# Side-chain substitutions in a minibinder against bacterial glutaredoxin arsenate reductase

The target is a bacterial glutaredoxin arsenate reductase.

Target sequence: MTDTPLHVLVLCTGNSARSVLAECLINDLGGGRWRAFSAGSHPTGRVNPLTLEILAEKGHATTGLRSKSWDEFATPEAPRMDLVITVCDNAAGEVCPLWPGAPRKLHLGFPDPAAAEGSPAERLAMFRTVYAMIEDKMRRLITLGLDRAGEV

Starting binder sequence: GEERRREKIEEAAREFVEYVKSFEEAYLGNVVNNAVNFAKFLKQANGGKPLTEEDIEKLKRYIRKSYENQIEEFKDSVKKKAEELLKRLLQ

Predicted structure:
């Protein structure tokens, strides 16, 4: 009987590709029971155009997506997080802010899709592949729930 | 006064240096993790078989591109941070 969704913060250094993909996937797959955000320790300030292209191809809304600092989520005014997922940092984790609410932590590493070389079509295909990898993990997370997130 | 303004500038400079240093620390981890994750992707795509010479060449090119991308991301991130700090000093 709770109207409050589970809050998930997805982190990647630049907050331009993998973390943005995961944010959109959780929000769209979560059925209103999950609310995702993304951020970076060193945001580029720009979402990768191929990230936006794959999200549009897959039917996600892309308005309002931005590359932003994780500091926005460490203030008292920020939403309290239930789960923090790192998608491009070491499994041991890097030094990060103390998040309000002491959320659970999960590391899910994925290849950087922007590092693939090739024609424009080949580069986009790598983004599509990494999107599918992330989608698989996000569906599993949503199915398992917060208490079993470590099994993802 | 001048002492307070100088203290604010020095604090912003320290914050900027720490930002650059923390990116360098994240950078090494990212290079390693990106390479490991791509190697795992290549192995899975080949049915779990050992990496071929072609796979190793793909991995080498991927690592080079990952490094180059991170340098460009570093430049963008540092610029954004510098603009943020200057905005705060000029408010």
């Amino acid at each position: 009987m709770t109207d409050t969704p589970l809050h998930v913060l997805v982190l990647c250094t630049g907050n331009s590709a993998r973390s943005v993909l995961a944010e959109c996937l959780i929000n769209d797959l979560g059925g209103g029971r999950w609310r995702a955000f993304s951020a970076g320790s060193h945001p580029t300030g720009r979402v990768n155009p191929l990230t936006l292209e794959i999200l549009a191809e897959k039917g996600h809304a892309t308005t309002g997506l931005r590359s932003k600092s994780w500091d926005e989520f460490a203030t008292p005014e920020a939403p309290r997080m239930d789960l923090v997922i790192t998608v491009c940092d070491n499994a041991a984790g890097e030094v990060c802010p103390l998040w309000p609410g002491a959320p659970r932590k999960l590391h899910l590493g994925f290849p950087d899709p922007a590092a693939a070389e090739g024609s424009p079509a080949e580069r986009l295909a790598m983004f599509r592949t990494v999107y599918a990898m992330i989608e698989d993990k996000m569906r599993r997370l949503i199915t398992l729930g917060l208490d079993r997130a470590g099994e993802v | 006064g001048e002492e307070r303004r100088r203290e604010k500038i020095e604090e912003a400079a320290r914050e900027f240096v720490e930002y650059v240093k923390s990116f360098e620390e994240a950078y090494l981890g990212n290079v390693v993790n990106n390479a490991v994750n791509f190697a795992k992707f290549l192995k899975q795509a080949n049915g779990g078989k050992p990496l071929t010479e072609e796979d190793i060449e793909k991995l080498k090119r991927y690592i080079r591109k990952s490094y180059e991308n991170q340098i460009e991301e570093f430049k963008d991130s540092v610029k954004k941070k510098a603009e943020e700090l200057l905005k705060r000093l000029l408010q």

All structures and binding outcomes here are computed predictions, with no measurements behind them.

## 1. Phe23→His + Glu73→Met

With Phe23→His + Glu73→Met, predicted binding is far weaker, so the starting sequence remains the working design. Originally, binder Phe23 rests against target Thr13 and His42, with a backbone hydrogen bond to the latter, while binder Glu73 touches target Thr44. The variant cannot be placed reliably on the target, and neither substitution can be blamed alone.

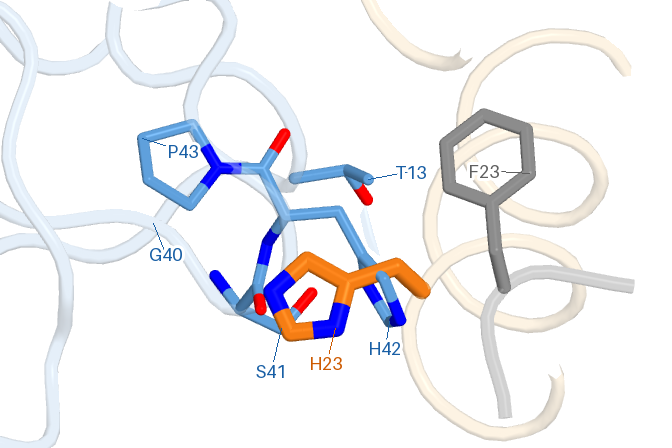
Phe23→His is overlaid on the earlier pose near target Thr13 and His42, with the old side chain gray, the new one orange and target residues blue. Here and below, any dashes link polar atoms that lie close in one sampled model; the text follows the consensus of the predictions, so the two can differ.

## 2. Phe23→Gln

Phe23→Gln is strongly disfavored by the calculation and is dropped. Again no dependable binding pose emerges, so a change at this position alone can unsettle the model. A polar side chain may be a poor fit beside target Thr13 and His42.

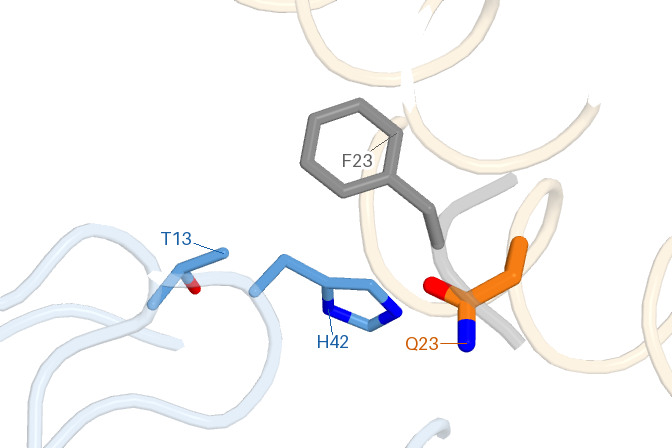
Phe23→Gln is shown with target Thr13 and His42.

## 3. Phe41→Tyr

Predicted affinity rises with Phe41→Tyr, which joins the working design. Either ring, on the binder's first helix, lies against target Met126 and Thr129. Elsewhere, binder Asn33 gains a hydrogen bond to the backbone of target Cys88. The added hydroxyl has no evident partner, so the local contacts do not explain the gain.

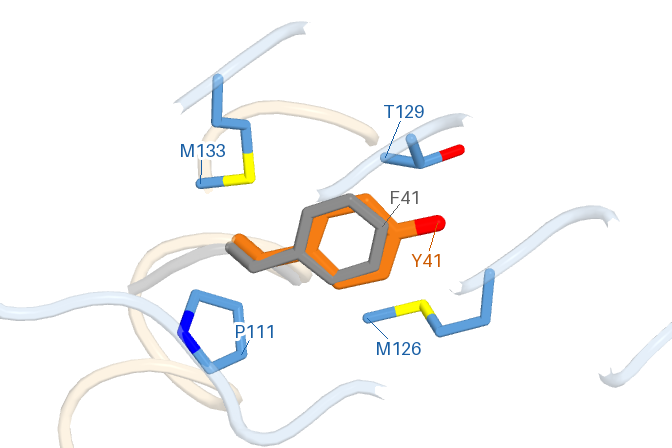
Phe41→Tyr is shown among target Pro111, Met126, Thr129 and Met133.

## 4. Asn34→Asp

The Asn34→Asp variant is predicted to bind far worse, and Asn34 stays. This first-helix asparagine hydrogen-bonds to target Arg18 and touches target Asp112. Aspartate forms a salt bridge with Arg18, but it also brings negative charge near Asp112. Repulsion, along with the cost of stripping water from a carboxylate, may outweigh the new attraction.

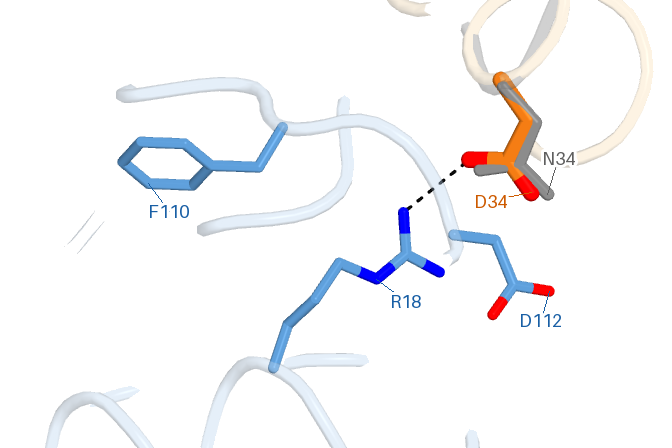
Asn34→Asp appears with target Arg18, Phe110 and Asp112.

## 5. Asn30→Leu

Asn30→Leu weakens predicted binding and is not kept. The first-helix asparagine hydrogen-bonds to target Thr13, whereas leucine, which has no polar side-chain atoms, leans on target Asn90. Other contacts shift too, including the loss of binder Tyr19's backbone hydrogen bond to target His42. The new packing seems a poor exchange for the polar contact.

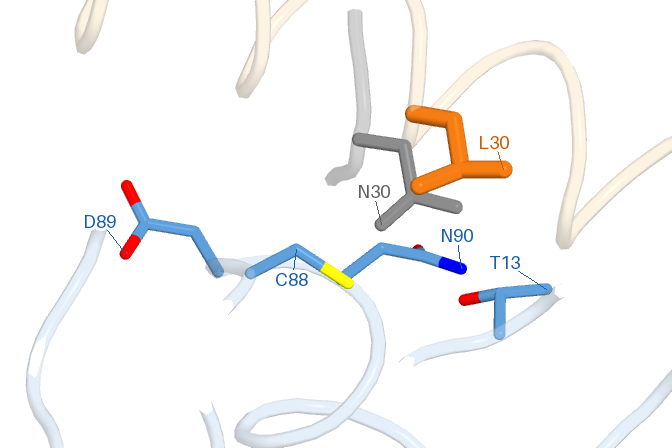
Asn30→Leu is shown beside target Thr13, Cys88, Asp89 and Asn90.

## 6. Phe38→Tyr

Phe38→Tyr leaves predicted affinity about the same, so the working design keeps Phe38. Both rings sit against target Pro111 and Met126. Contacts around target His42 rearrange without net benefit. The shared aromatic ring probably supplies what this first-helix position needs.

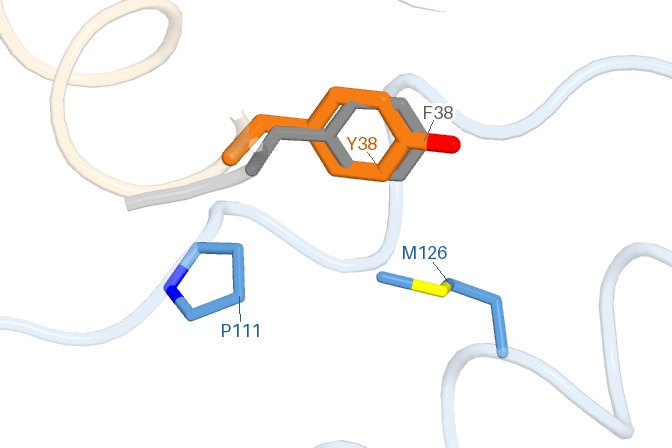
Phe38→Tyr appears with target Pro111 and Met126.

## 7. Lys65→Glu

Predicted affinity falls steeply with Lys65→Glu, which is set aside. The lysine, on the binder's second helix, lies along target Ala115 and Glu117. The variant has no trustworthy pose to inspect, but placing an acid beside Glu117 plausibly causes repulsion.

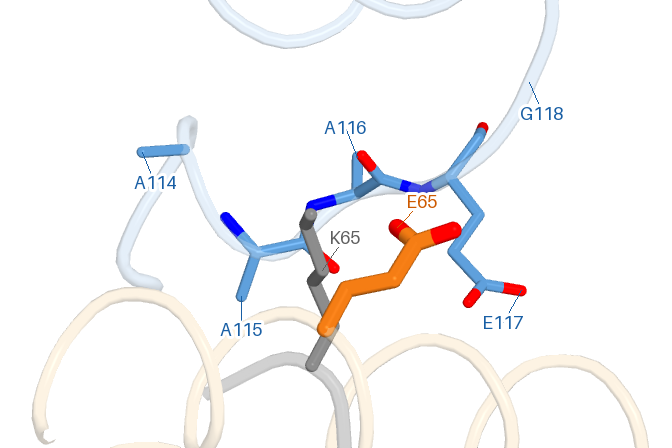
Lys65→Glu is overlaid on the earlier pose beside target Ala114 through Gly118.

## 8. Ser22→Gln

Ser22→Gln is computed to be highly unfavorable, and serine is retained. From the first helix, Ser22 hydrogen-bonds to target His42. Glutamine can also form hydrogen bonds, but it may be too long for this spacing. That reading is tentative because the variant's placement on the target is uncertain.

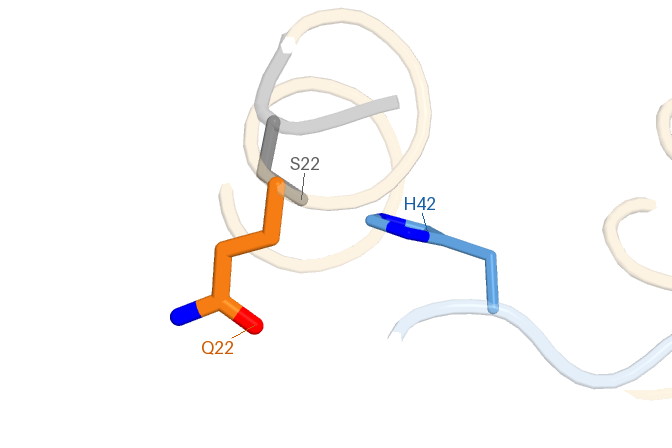
Ser22→Gln is overlaid on the earlier pose next to target His42.

## 9. Glu25→Gln + Lys80→Tyr

With Glu25→Gln + Lys80→Tyr, predicted binding is much stronger, and both substitutions enter the working design. Binder Glu25 has no stable target contact, and Gln25 only grazes target Gly93 and Glu94. On the second helix, Lys80 just brushes target Gly45, whereas Tyr80 covers target Pro43, Thr44 and Gly45. Among other shifts, binder Arg64 gains a salt bridge with target Glu117.

The broad ring may suit this loop, and removing an acid near target Glu94 may also help. This trial cannot separate the two effects.

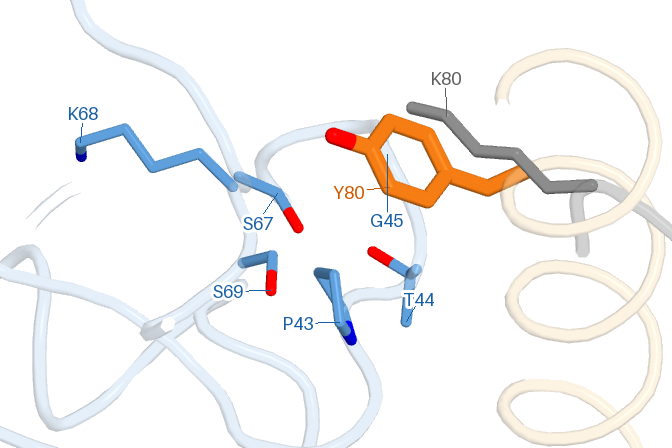
Lys80→Tyr is shown with target residues including Pro43, Thr44 and Gly45.

## 10. Tyr80→Glu

The calculation strongly disfavors Tyr80→Glu, so tyrosine stays. Glutamate gives up the packing on target Pro43, Thr44 and Gly45 and finds no lasting contact of its own. The salt bridge from binder Arg64 to target Glu117 also disappears. This supports a role for the ring, although it does not reveal how much binder Gln25 contributes.

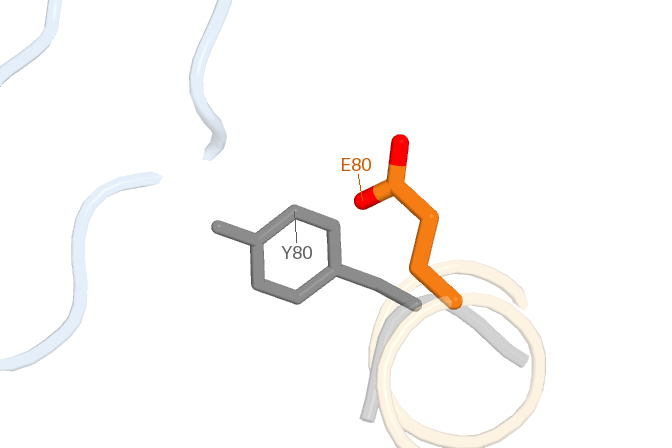
Tyr80→Glu is shown with the old binder overlaid on the new pose and no target residue close enough to draw.

## 11. Ser77→Ala

Predicted binding is essentially unchanged by Ser77→Ala, which is not adopted. The second-helix serine hydrogen-bonds to the backbone of target His42 and Pro43, while alanine keeps only the packing against His42. These hydrogen bonds seem to add little, perhaps because they merely replace bonds to water.

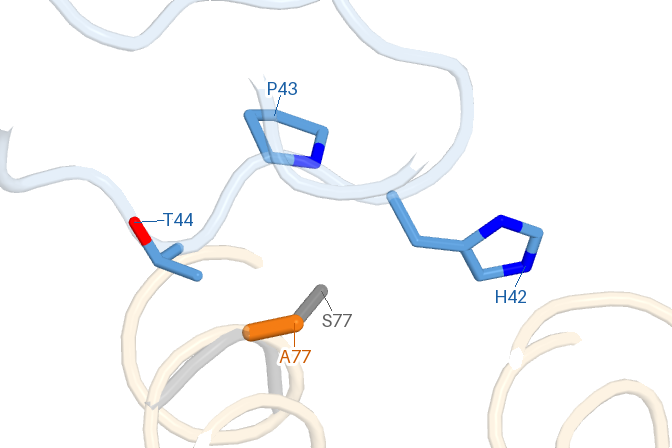
Ser77→Ala appears beside target His42, Pro43 and Thr44.

## 12. Asp76→Glu

Asp76→Glu is computed to be about neutral, and Asp76 remains. Both acids touch target Thr44, and the longer glutamate also reaches target Arg46 to form a salt bridge. Binder Arg61 pairs with target Glu117 as well. Salt bridges exposed to water often yield little net energy, which may be the case here.

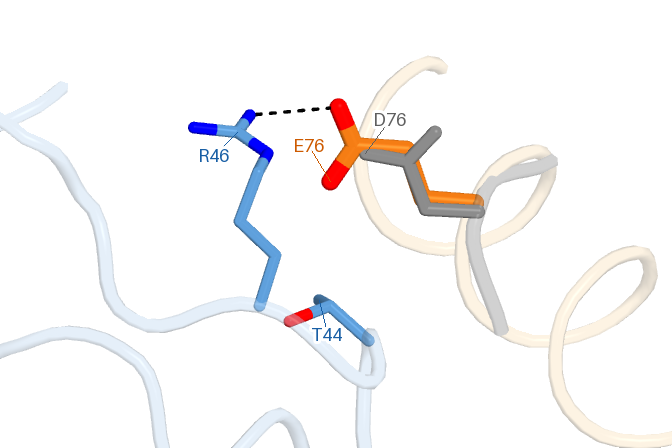
Asp76→Glu is shown with target Thr44 and Arg46.

## 13. Phe23→Ala

The Phe23→Ala variant is predicted to bind better and becomes the working design. By this stage Phe23 no longer holds a consistent contact with the target. Ala23 sits against target His42 and hydrogen-bonds to it through the backbone, while binder Gln70 gains a hydrogen bond to target Asp112.

A small, nonpolar, helix-favoring residue may allow a close approach that the larger, polar glutamine and histidine do not. Those were tried in the starting sequence, however, so the comparison is imperfect.

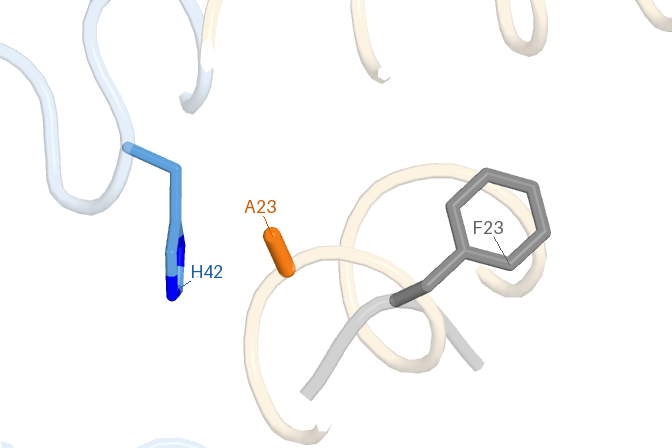
Phe23→Ala appears next to target His42.

## 14. Lys65→Val

Predicted affinity holds roughly level with Lys65→Val, and the working design keeps lysine. Valine preserves the contacts with target Ala115 and Glu117 and adds Ala116. A positive charge therefore appears dispensable here, which suggests that the penalty for glutamate comes from its negative charge.

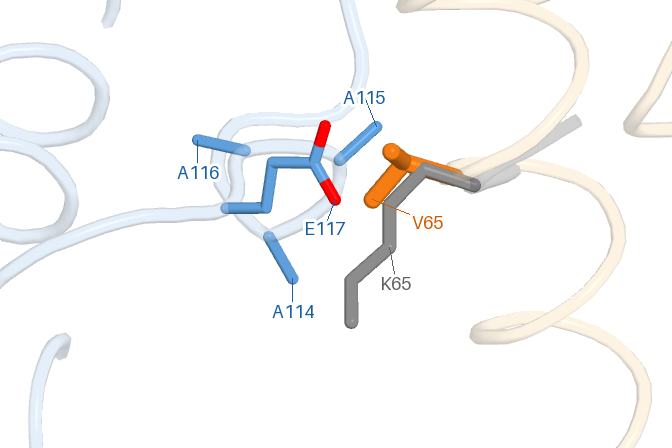
Lys65→Val is shown along target Ala114 through Glu117.

## 15. Asn34→Thr + Ser77→Ala

Asn34→Thr + Ser77→Ala gives weaker predicted binding, and neither is carried forward. Binder Thr34 still touches target Asp112 but lacks the hydrogen bond to target Arg18. Binder Ala77 trades hydrogen bonds to the target backbone for packing on His42. Since Ser77→Ala alone is about neutral in trial 11, position 34 is the likelier cause, though the working design has changed in between.

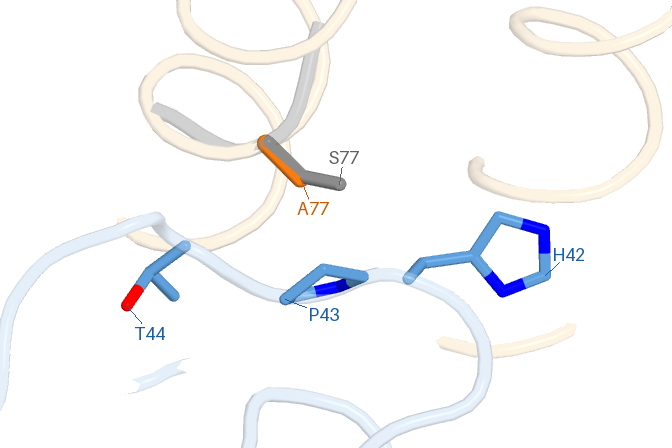
Ser77→Ala is shown with target His42, Pro43 and Thr44.

## 16. Tyr19→Leu

Tyr19→Leu makes no clear difference to predicted binding, so Tyr19 stays. The tyrosine rests on target His42, which leucine hardly reaches. Binder Ser77 also exchanges its hydrogen bonds to the target backbone for packing on His42. Neither the ring nor those bonds appear essential.

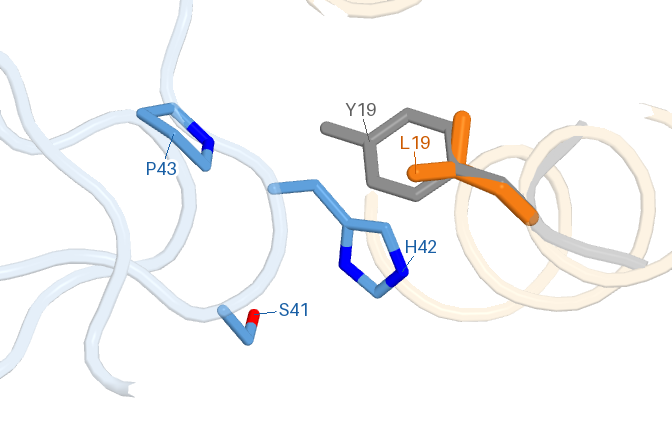
Tyr19→Leu appears near target Ser41, His42 and Pro43.

## The final design and what the predictions favor

The best design overall carries Phe23→Ala + Glu25→Gln + Phe41→Tyr + Lys80→Tyr. It is predicted to bind far better than the start, and its interface is modelled with confidence.

Final binder sequence: GEERRREKIEEAAREFVEYVKSAEQAYLGNVVNNAVNFAKYLKQANGGKPLTEEDIEKLKRYIRKSYENQIEEFKDSVKYKAEELLKRLLQ

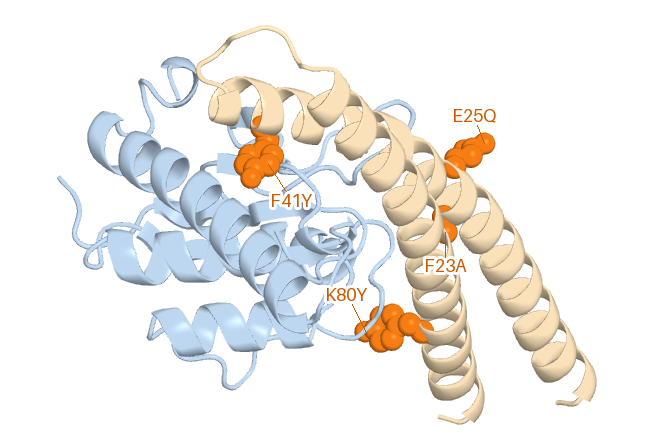
The final complex is shown with the target pale blue, the binder pale orange and the side chains that differ from the start as orange spheres.

Around the target loop from His42 to Gly45, the predictions favor small binder residues close to the histidine, namely Ser22 and Ala23, and a tyrosine at position 80 spread across Pro43 to Gly45. Binder Gln25 accompanies that tyrosine, but its separate value is unknown. Facing target Thr13 and Arg18, the neutral hydrogen-bonding amides of binder Asn30 and Asn34 are preferred. The target patch formed by Pro111, Met126, Thr129 and Met133 takes aromatic rings, with either phenylalanine or tyrosine at binder position 38 and preferably tyrosine at 41.

The predictions disfavor acids at binder positions 34, 65 and 80, glutamine at 22 or 23, and leucine at 30. They tolerate leucine at 19, valine at 65, glutamate at 76 and alanine at 77. An added salt bridge does not by itself raise predicted affinity, so each charge should be weighed against its neighbors, especially target Asp112 and Glu117.